# Supplementary Note: Substitutions in an Antibody Fv Modelled Against a Bacterial STAS Domain

## Target and site

The target is a STAS domain-containing protein from bacteria, and the chain shown may be one domain of a longer protein. STAS domains are best known from bacterial anti-sigma factor antagonists. The binder is an antibody Fv, with heavy-chain residues prefixed H: and light-chain residues L:. Target residues carry no prefix. Numbering is sequential along each chain, not an antibody scheme.

Every structure and every outcome below is computed; none has been measured, and whether any of these designs binds is unknown.

Target sequence: MTSTSLEHEDLREDLRRIRLGGRLDMVGVGEIELRFTSLAASKPMRVLVDLTGVSFLASVGLRCIIHSARAQEQKGGRMALLVGDNTLVRSTLETVGVSDIIPVCSDEASAIDALSG

Starting design: VH: QVQLVQSGAEVKKPGSSVKVSCKASGGTFGLHFQGWVRQAPGQGLEWVGSVLPKTGRANYARKFQGRVTITADKSSNIAYMELTSLRFEDTAVYYCARTSDELDDEWSLLSRFVFAVWGQGTTVTVSS VL: QSALTQPPSASGSPGQSVTISCTGTYNDIEEIEDVSWYQQHAGKVPKLMIFEVNKRPSGVPDRFSGSKSGNTASLTVSGLQAEDEADYYCSSFALNVARYVFGGGTKLTVL

Backbone model:
Amino acid sequence: MTSTSLEHEDLREDLRRIRLGGRLDMVGVGEIELRFTSLAASKPMRVLVDLTGVSFLASVGLRCIIHSARAQEQKGGRMALLVGDNTLVRSTLETVGVSDIIPVCSDEASAIDALSG
Amino acid sequence: QVQLVQSGAEVKKPGSSVKVSCKASGGTFGLHFQGWVRQAPGQGLEWVGSVLPKTGRANYARKFQGRVTITADKSSNIAYMELTSLRFEDTAVYYCARTSDELDDEWSLLSRFVFAVWGQGTTVTVSS
Amino acid sequence: QSALTQPPSASGSPGQSVTISCTGTYNDIEEIEDVSWYQQHAGKVPKLMIFEVNKRPSGVPDRFSGSKSGNTASLTVSGLQAEDEADYYCSSFALNVARYVFGGGTKLTVL
Repeated sequence: MTSTSLEHEDLREDLRRIRLGGRLDMVGVGEIELRFTSLAASKPMRVLVDLTGVSFLASVGLRCIIHSARAQEQKGGRMALLVGDNTLVRSTLETVGVSDIIPVCSDEASAIDALSG
Repeated sequence: QVQLVQSGAEVKKPGSSVKVSCKASGGTFGLHFQGWVRQAPGQGLEWVGSVLPKTGRANYARKFQGRVTITADKSSNIAYMELTSLRFEDTAVYYCARTSDELDDEWSLLSRFVFAVWGQGTTVTVSS
Repeated sequence: QSALTQPPSASGSPGQSVTISCTGTYNDIEEIEDVSWYQQHAGKVPKLMIFEVNKRPSGVPDRFSGSKSGNTASLTVSGLQAEDEADYYCSSFALNVARYVFGGGTKLTVL
């Protein structure tokens, strides 16, 4: 059995890190989607979504992230994705071309920098 | 609007190879997955493989691994599918397909993998 | 065998509604997600009718609709017309491995 996790921390008043772990498939996204959307898109913020612990990223998971990123942009906020050395997730994001619309970063410092600009 | 025009029909012997071309015109090339789908007589649609022209990365259905090579030439806007060691059961119409520019929405990235536009098909007949 | 199971046939009379199912199996594609539906008339190339479960491209009449519940997608054709007689294929794109799968197809007959 795989488990899906969501943890968050406000690094600053306007900067939130959301750490996802495990499988972002139909079951896993169903478990966390409401919390994720509330944390990622309910108000204008700079949001770092940490995918370093994600073991599987399905279309439903990616769509959840993209929809929240769009909502942030519409509110004047911003989102960036941290993939670190997660080659599976990096390959998936590259295939889709996610970096065309959301910064995809290898380390937390560069993700925070992408959220500043 | 993008149009896909394929090379003409082929008659081949078992054990030989075929290379089918698919020229894209009237749209963007390089960001869209170029897929190949075949249909044997009286049968359903079967995905053979796809290539992303920007990176040259191709993916194949398991049953074709080792016999198929799918490539793209960005400078000419032509995708190719080569199938080797042809068998009787490879007799089919081979289609190329990709998404349309209308479906390529900035925030709807997954529509890039939808087969909205189809070539006319290339009949490959394998007979002795 | 296909990882997407469709009934081999379906039928209805003009003006009625017909629903065609597409169910994912536990195989190479762990779950059915972004389902597309294709219509193919005899001797013609396939035509995209539905993508992303329930979206219609331009030019597809709104009597074609898609839905998904659990691991089963459905294509509903309402106000059935003679021209709807065709083969219908579902497909799913497995994002993690960038692979497609098609269902086996459903022959829709208009009575």

The site combines helical residues, including S59, L62, R63, I66, R70, T95 and I101, with loop residues such as R23, D25, F56 and A58. It is mixed in character: I66, V96, V98 and I101 offer a greasy surface, while R23, R63, E94 and D100 bring charge.

In the starting model, CDR-H3 covers the greasy part with H:W107, H:L109, H:L110 and H:F113. CDR-L1 is acidic: L:E30 pairs with R23 and L:D34 with R63. H:R57 in CDR-H2 hydrogen-bonds to S91, and L:L95 in CDR-L3 lies against S59, L62 and T92.

Each variant below is compared with the working design, meaning the best-ranked design up to that point. A variant that ranks higher replaces it.

## H:L52T with L:N96S

This variant pairs H:L52T in CDR-H2 with L:N96S in CDR-L3. It is predicted to be advantageous and becomes the working design. H:52 is only marginally in contact with T95, as leucine or as threonine. L:96 rests against F56 both before and after, though serine is the smaller polar residue. The contacts at these positions hardly change, so they do not explain the gain, and neither mutation can be credited alone.

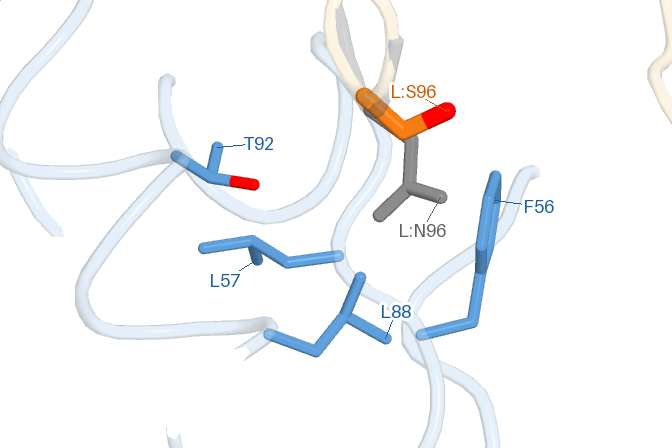
Close-up of L:N96S near F56, L57, L88 and T92 of the target, with the old side chain gray, the new one orange and the target's residues blue. Only one of the repeated predictions is pictured each time, with dashes for its possible hydrogen bonds; the text counts only contacts that most of the models share.

## H:D104L with L:A98I

The next variant carries H:D104L in CDR-H3 and L:A98I in CDR-L3. The pair is predicted to be advantageous, and both mutations are carried forward. H:104 has no steady target contact as aspartate or leucine. At L:98, alanine only grazes T95, whereas isoleucine packs against it. The model also shows L:E30 paired with R23 and L:E31 against D25, neither of which is present in the preceding model. The larger nonpolar side chain at L:98 probably contributes by filling space near T95, but the pair is not separated.

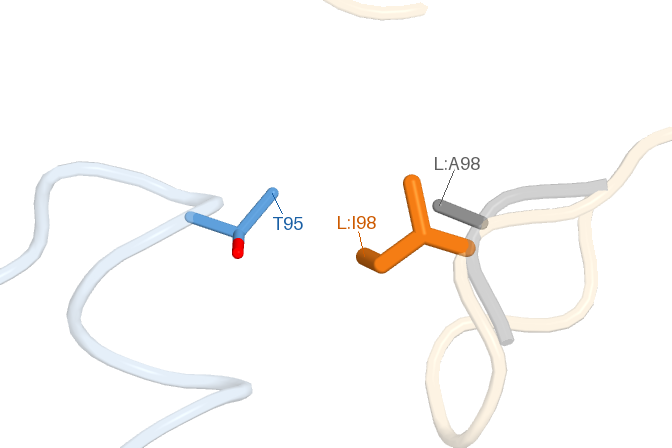
Close-up of L:A98I beside T95.

## H:W107K with H:L109M

Two CDR-H3 mutations, H:W107K and H:L109M, are combined here. They are predicted to be damaging, and the working design stands. H:W107 lies against A69, R70, E73 and I101. Lysine gives up all of that packing and keeps only a hydrogen bond from its own backbone to R70. H:M109 behaves much like the leucine it replaces, still covering I66, V96, V98 and I101 and adding G97. The likelier cause is therefore the loss of tryptophan's broad nonpolar surface, although the two mutations are tested together.

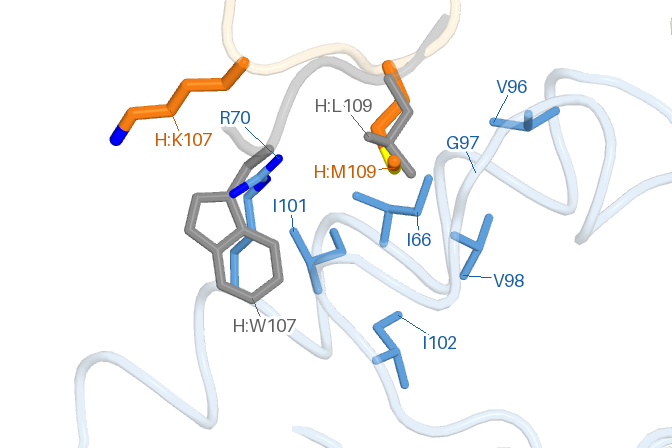
Close-up of H:W107K and H:L109M near I66, R70, V96, G97, V98, I101 and I102.

## L:E31N with L:F93W

This variant changes CDR-L1 through L:E31N and CDR-L3 through L:F93W. The combination is predicted to be damaging and is not kept. L:E31 sits close to D25, an unfavorable pairing of like charges, yet it also packs on D25 and M26, and its side chain hydrogen-bonds to the backbone of M26. Asparagine removes the charge but holds no steady contact at all. L:93 stays at the fringe, near S59, as phenylalanine or tryptophan. Nearby, L:E30 loses F56 and L:E33 loses A58. The lost anchoring at L:31 may outweigh the relief of like charge, but L:F93W cannot be excluded as a cause.

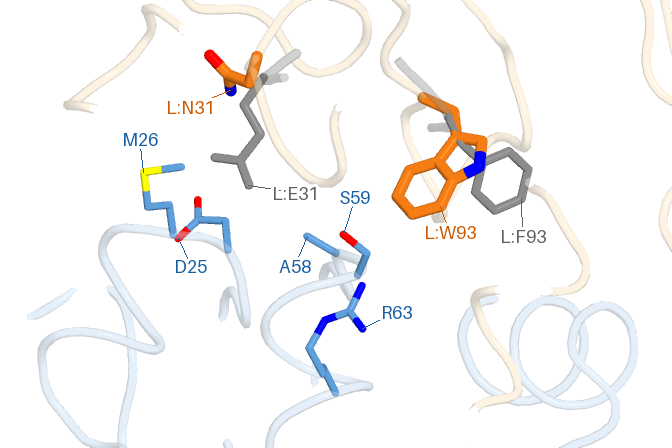
Close-up of L:E31N and L:F93W near D25, M26, A58, S59 and R63.

## H:W107Y with L:I98L

H:W107Y in CDR-H3 is joined here by L:I98L in CDR-L3. The variant is predicted to be damaging, so the working design is unchanged. Tyrosine is still aromatic and reaches I66, R70 and I101, but the contacts of H:W107 with A69 and E73 are gone. L:L98 continues to pack against T95. Farther away, the salt bridge from H:K54 to D100 and the packing of L:E30 on F56 both disappear. Tyrosine's smaller size may leave part of the helix surface uncovered, though the distant losses could matter as well.

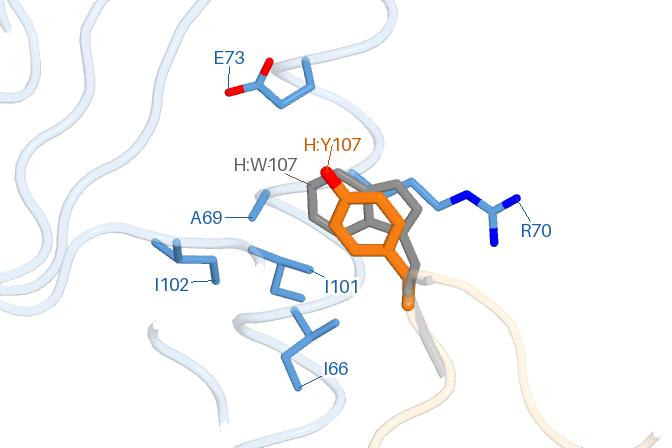
Close-up of H:W107Y near I66, A69, R70, E73, I101 and I102.

## H:R112E with L:V97S

Here H:R112E, in CDR-H3, reverses a charge, while L:V97S, in CDR-L3, swaps a nonpolar residue for a polar one. The result is predicted to be neutral: the pair is tolerated without clear gain or loss, and it is not adopted. H:R112 forms a salt bridge with D100 and hydrogen-bonds to the backbone of V96. Glutamate makes neither contact and only skims I66. L:97 has no steady contact in either form. The binder also adopts a different pose, so the contacts cannot be compared one for one, and they do not explain why the ranking holds.

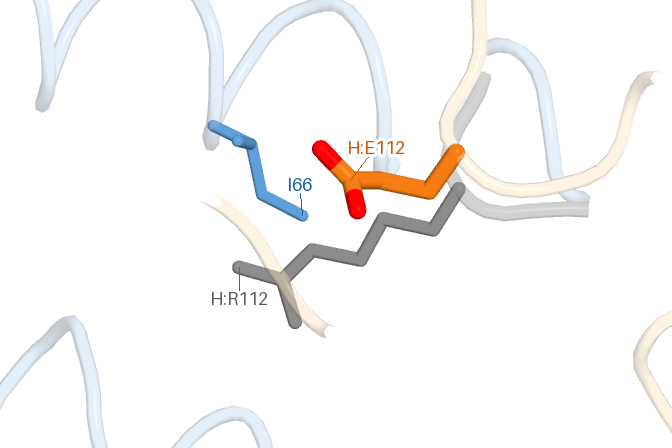
Close-up of H:R112E near I66, with the old binder laid onto the new pose.

## H:L31I with H:T55L

H:L31I falls in CDR-H1 and H:T55L in CDR-H2. Together they are predicted to be advantageous, and they enter the working design. H:31 touches nothing steadily as leucine or isoleucine. H:55 moves from no steady contact as threonine to a light touch on E94 and T95 as leucine. The neighboring H:R57 gains a hydrogen bond from its side chain to the backbone of S91. The added nonpolar bulk at H:55 may help at this edge, but the local change is small and the mutations are not isolated.

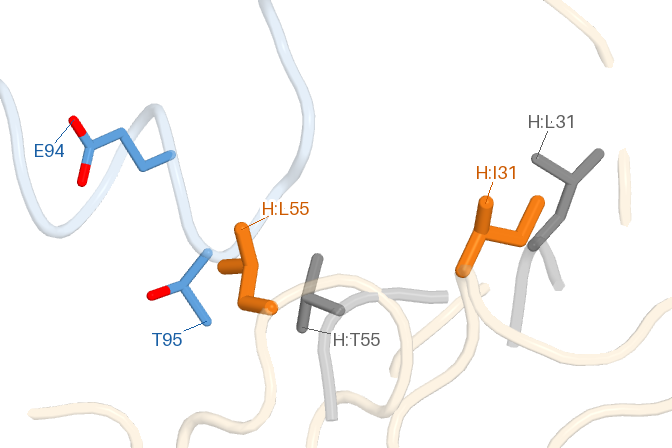
Close-up of H:T55L and H:L31I near E94 and T95.

## H:F29Y with H:S108N

This variant adds a hydroxyl in CDR-H1, through H:F29Y, and a longer polar side chain in CDR-H3, through H:S108N. It is predicted to be advantageous and replaces the working design. H:29 has no steady target contact before or after. H:108 has none as serine and comes marginally close to R63 as asparagine. So slight a change does not account for the improvement, and its source remains open.

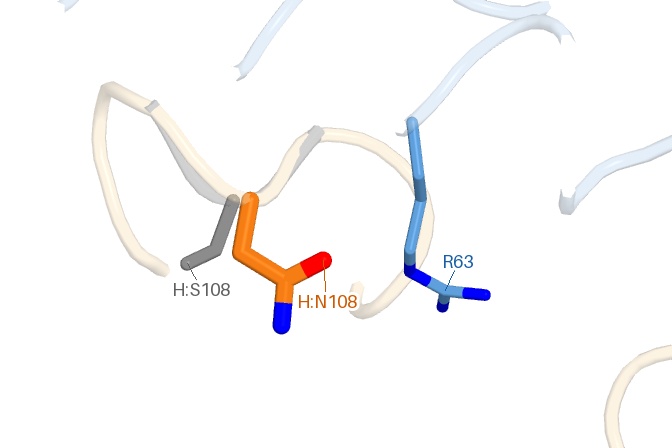
Close-up of H:S108N near R63.

## L:D34Y with L:S96G

The light chain alone changes here, with L:D34Y in CDR-L1 and L:S96G in CDR-L3. The pair is predicted to be damaging and is set aside. L:D34 forms a salt bridge with R63, whereas tyrosine makes no steady contact. L:S96 packs on F56 and shares a backbone-to-backbone hydrogen bond with L57; glycine keeps only loose contacts there. H:L110 also loses S59 and R63. L:D28 takes over the salt bridge to R23 that L:E30 had made. Losing the negative charge opposite R63 is a plausible reason for the decline, with L:S96G a possible contributor.

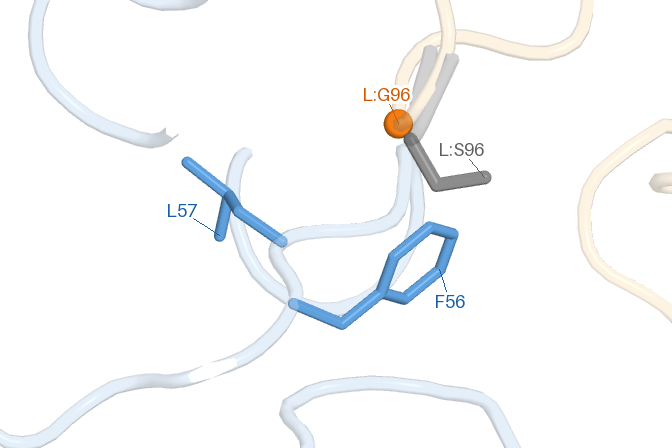
Close-up of L:S96G near F56 and L57.

## H:R57I with H:L109K

H:R57I removes a charge from CDR-H2, and H:L109K puts one into CDR-H3. The variant is predicted to be damaging. H:R57 hydrogen-bonds to the backbone of S91 and to T95 and forms a salt bridge with E94; isoleucine retains none of this. H:K109 gains a salt bridge with D100 and still touches I66, V96 and I101, but loses V98. In the same model, H:R112 gives up its own salt bridge with D100. The absence of a polar, positive side chain at H:57 probably costs something, but the share due to H:L109K is unknown.

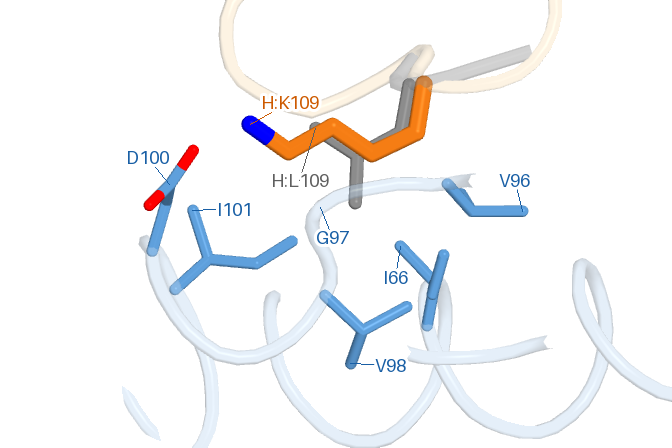
Close-up of H:L109K near I66, V96, G97, V98, D100 and I101.

## H:T52I with H:R57K

Both mutations lie in CDR-H2: H:T52I and H:R57K. The pair is predicted to be tolerated, ranking about level with the working design, which is retained. H:I52 packs on T95, where threonine only brushes it. H:K57 keeps hydrogen bonds to S91 and T95 but not the salt bridge with E94. Elsewhere, H:K54 loses its salt bridge with D100, while L:E52 packs on R63. Lysine preserves the positive charge and some of the hydrogen bonding, which may be why this change is borne.

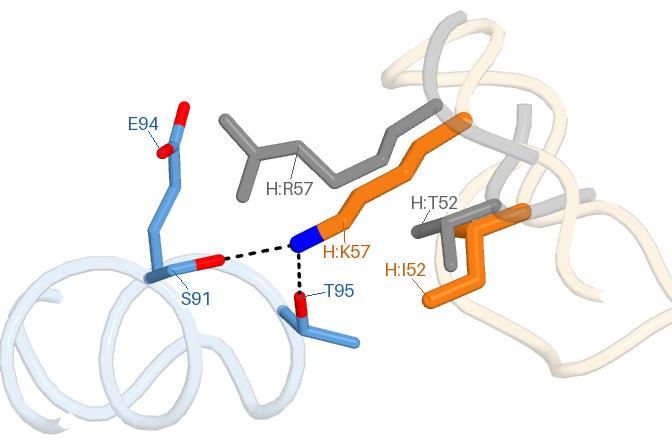
Close-up of H:R57K and H:T52I near S91, E94 and T95.

## H:W107N with H:N108G

Neighboring CDR-H3 residues change together in H:W107N and H:N108G. The variant is predicted to be strongly damaging. H:W107 covers I66, A69, R70, E73 and I101, and asparagine keeps no steady contact with any of them. Glycine at H:108 likewise loses the marginal approach to R63. H:L55 packs more fully on E94 and T95, without rescuing the ranking. Replacing a large aromatic residue with a small polar one most likely strips cover from the greasy helix surface.

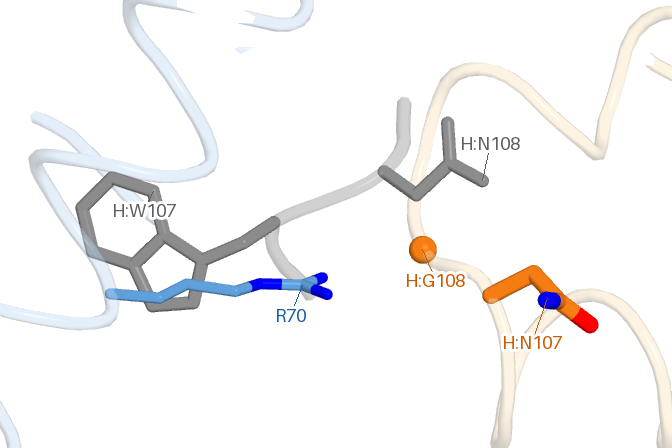
Close-up of H:W107N and H:N108G near R70, with the old binder laid onto the new pose.

## H:R57K with H:R112D

H:R57K appears again, now beside H:R112D in CDR-H3. This combination is predicted to be damaging. H:K57 only grazes S91 and T95 here, holding less than it does beside H:T52I. H:D112 has no steady contact, so both the salt bridge to D100 and the hydrogen bond to the backbone of V96 are lost. L:L95 also loses A58 and S59. An acidic residue cannot form the salt bridge with D100, a possible cause, but H:R112E is tolerated in a shifted pose, so the penalty may depend on context.

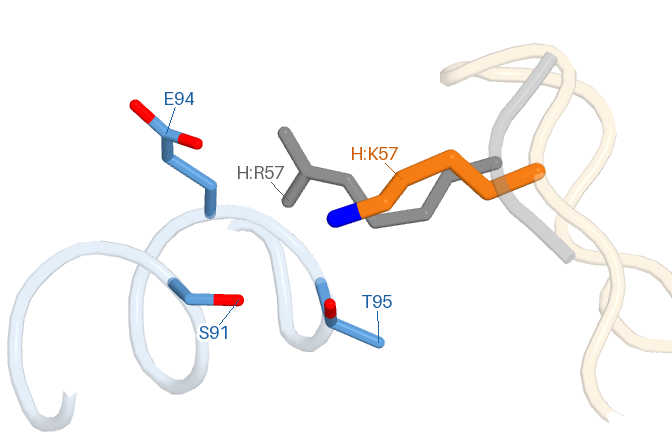
Close-up of H:R57K near S91, E94 and T95.

## L:L95F with L:I98S

Two CDR-L3 positions change: L:L95F and L:I98S. The pair is predicted to be strongly damaging. L:L95 packs on A58, S59, L62 and T92. Phenylalanine keeps S59, reaches V96 and hydrogen-bonds to T95 through its own backbone, but loses the other three. L:S98 exchanges packing on T92 and T95 for a hydrogen bond to T95. H:R57 meanwhile loses its contacts with S91, E94 and T95. The bulkier ring may fit poorly in leucine's place, yet the two mutations cannot be told apart.

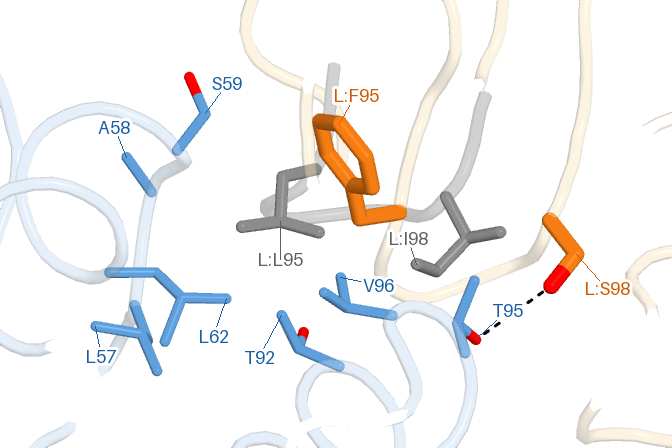
Close-up of L:L95F and L:I98S near L57, A58, S59, L62, T92, T95 and V96.

## H:L110F with H:F113Y

In CDR-H3, H:L110F enlarges one side chain and H:F113Y adds a hydroxyl to another. The variant is predicted to be strongly damaging. H:L110 packs on S59, R63 and V96; phenylalanine contacts L62 and R63 instead. H:F113 packs on T95 and V96, while tyrosine's side chain hydrogen-bonds to their backbone. H:R57 loses its links to E94 and the S91 backbone, and H:R112 its hydrogen bond to the V96 backbone. The added bulk and polarity may disturb a closely packed region, without showing which mutation does more.

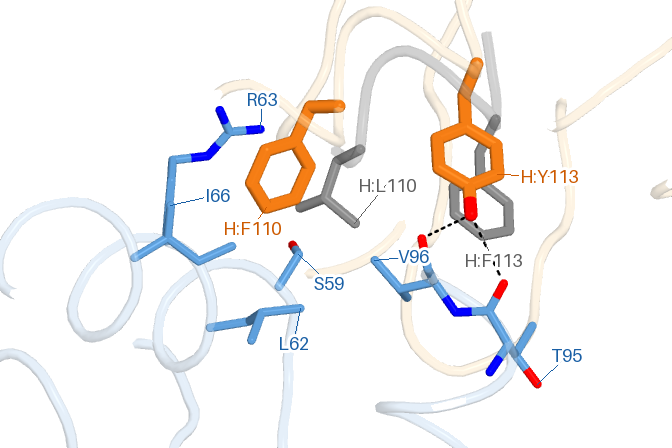
Close-up of H:L110F and H:F113Y near S59, L62, R63, I66, T95 and V96.

## H:L110F with L:L95P

H:L110F returns, this time with L:L95P in CDR-L3. The pair is predicted to be damaging, and the working design stays in place. H:F110 now keeps S59, R63 and V96 and adds L62, so its own contacts do not account for the decline. L:P95 holds S59 and gains V96 but loses A58, L62 and T92. H:R57 loses its hydrogen bond to the S91 backbone, L:E30 loses F56 and L:E33 loses A58. Proline's smaller nonpolar surface is a possible reason.

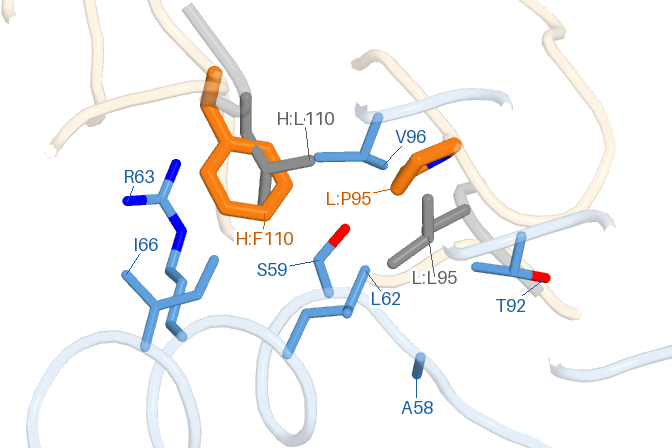
Close-up of H:L110F and L:L95P near A58, S59, L62, R63, I66, T92 and V96.

## The best-ranked design

The best design overall is the one reached with H:F29Y and H:S108N. It also carries H:L52T, H:L31I, H:T55L, H:D104L, L:N96S and L:A98I, and its predicted advantage over the starting design is large.

Best-ranked design: VH: QVQLVQSGAEVKKPGSSVKVSCKASGGTYGIHFQGWVRQAPGQGLEWVGSVTPKLGRANYARKFQGRVTITADKSSNIAYMELTSLRFEDTAVYYCARTSDELLDEWNLLSRFVFAVWGQGTTVTVSS VL: QSALTQPPSASGSPGQSVTISCTGTYNDIEEIEDVSWYQQHAGKVPKLMIFEVNKRPSGVPDRFSGSKSGNTASLTVSGLQAEDEADYYCSSFALSVIRYVFGGGTKLTVL

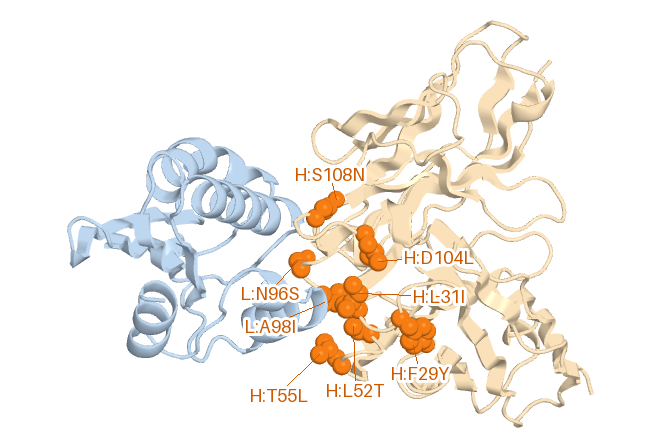
The whole complex, target pale blue and binder pale orange, with side chains that differ from the starting design as orange spheres.

## What this target wants from a binder

The predictions favor a large aromatic residue at H:107, over I66, A69, R70, E73 and I101. Tryptophan outranks lysine, tyrosine and asparagine there, although each replacement comes with a second mutation. Beside it, H:109 suits a nonpolar side chain facing I66, V96, V98 and I101; methionine keeps those contacts, and lysine appears only in a damaging pair. Leucine at H:110 and phenylalanine at H:113 are the safer choices, since H:L110F falls in two damaging pairs and H:F113Y in one.

Around S91, E94 and T95, H:57 appears to need a positive side chain that can hydrogen-bond. Arginine is the best supported, lysine is tolerated in one pairing but not another, and isoleucine is disfavored. At H:112, arginine can pair with D100, but the evidence for needing it is mixed.

On the light chain, acidic residues suit the basic patches: L:E30 faces R23, and L:D34 and L:E52 face R63. L:E31 seems worth keeping despite its closeness to D25. In CDR-L3, leucine at L:95 and isoleucine at L:98 are favored for packing around A58, S59, L62, T92 and T95, and serine at L:96 is preferable to glycine beside F56.

What to avoid, on these predictions, is shrinking or polarizing the H:107 contact, removing the positive charge at H:57, and reshaping L:95. Because every variant joins two mutations, these are leanings rather than isolated effects. Several gains also come from positions with little or no target contact, which the modelled interface does not explain.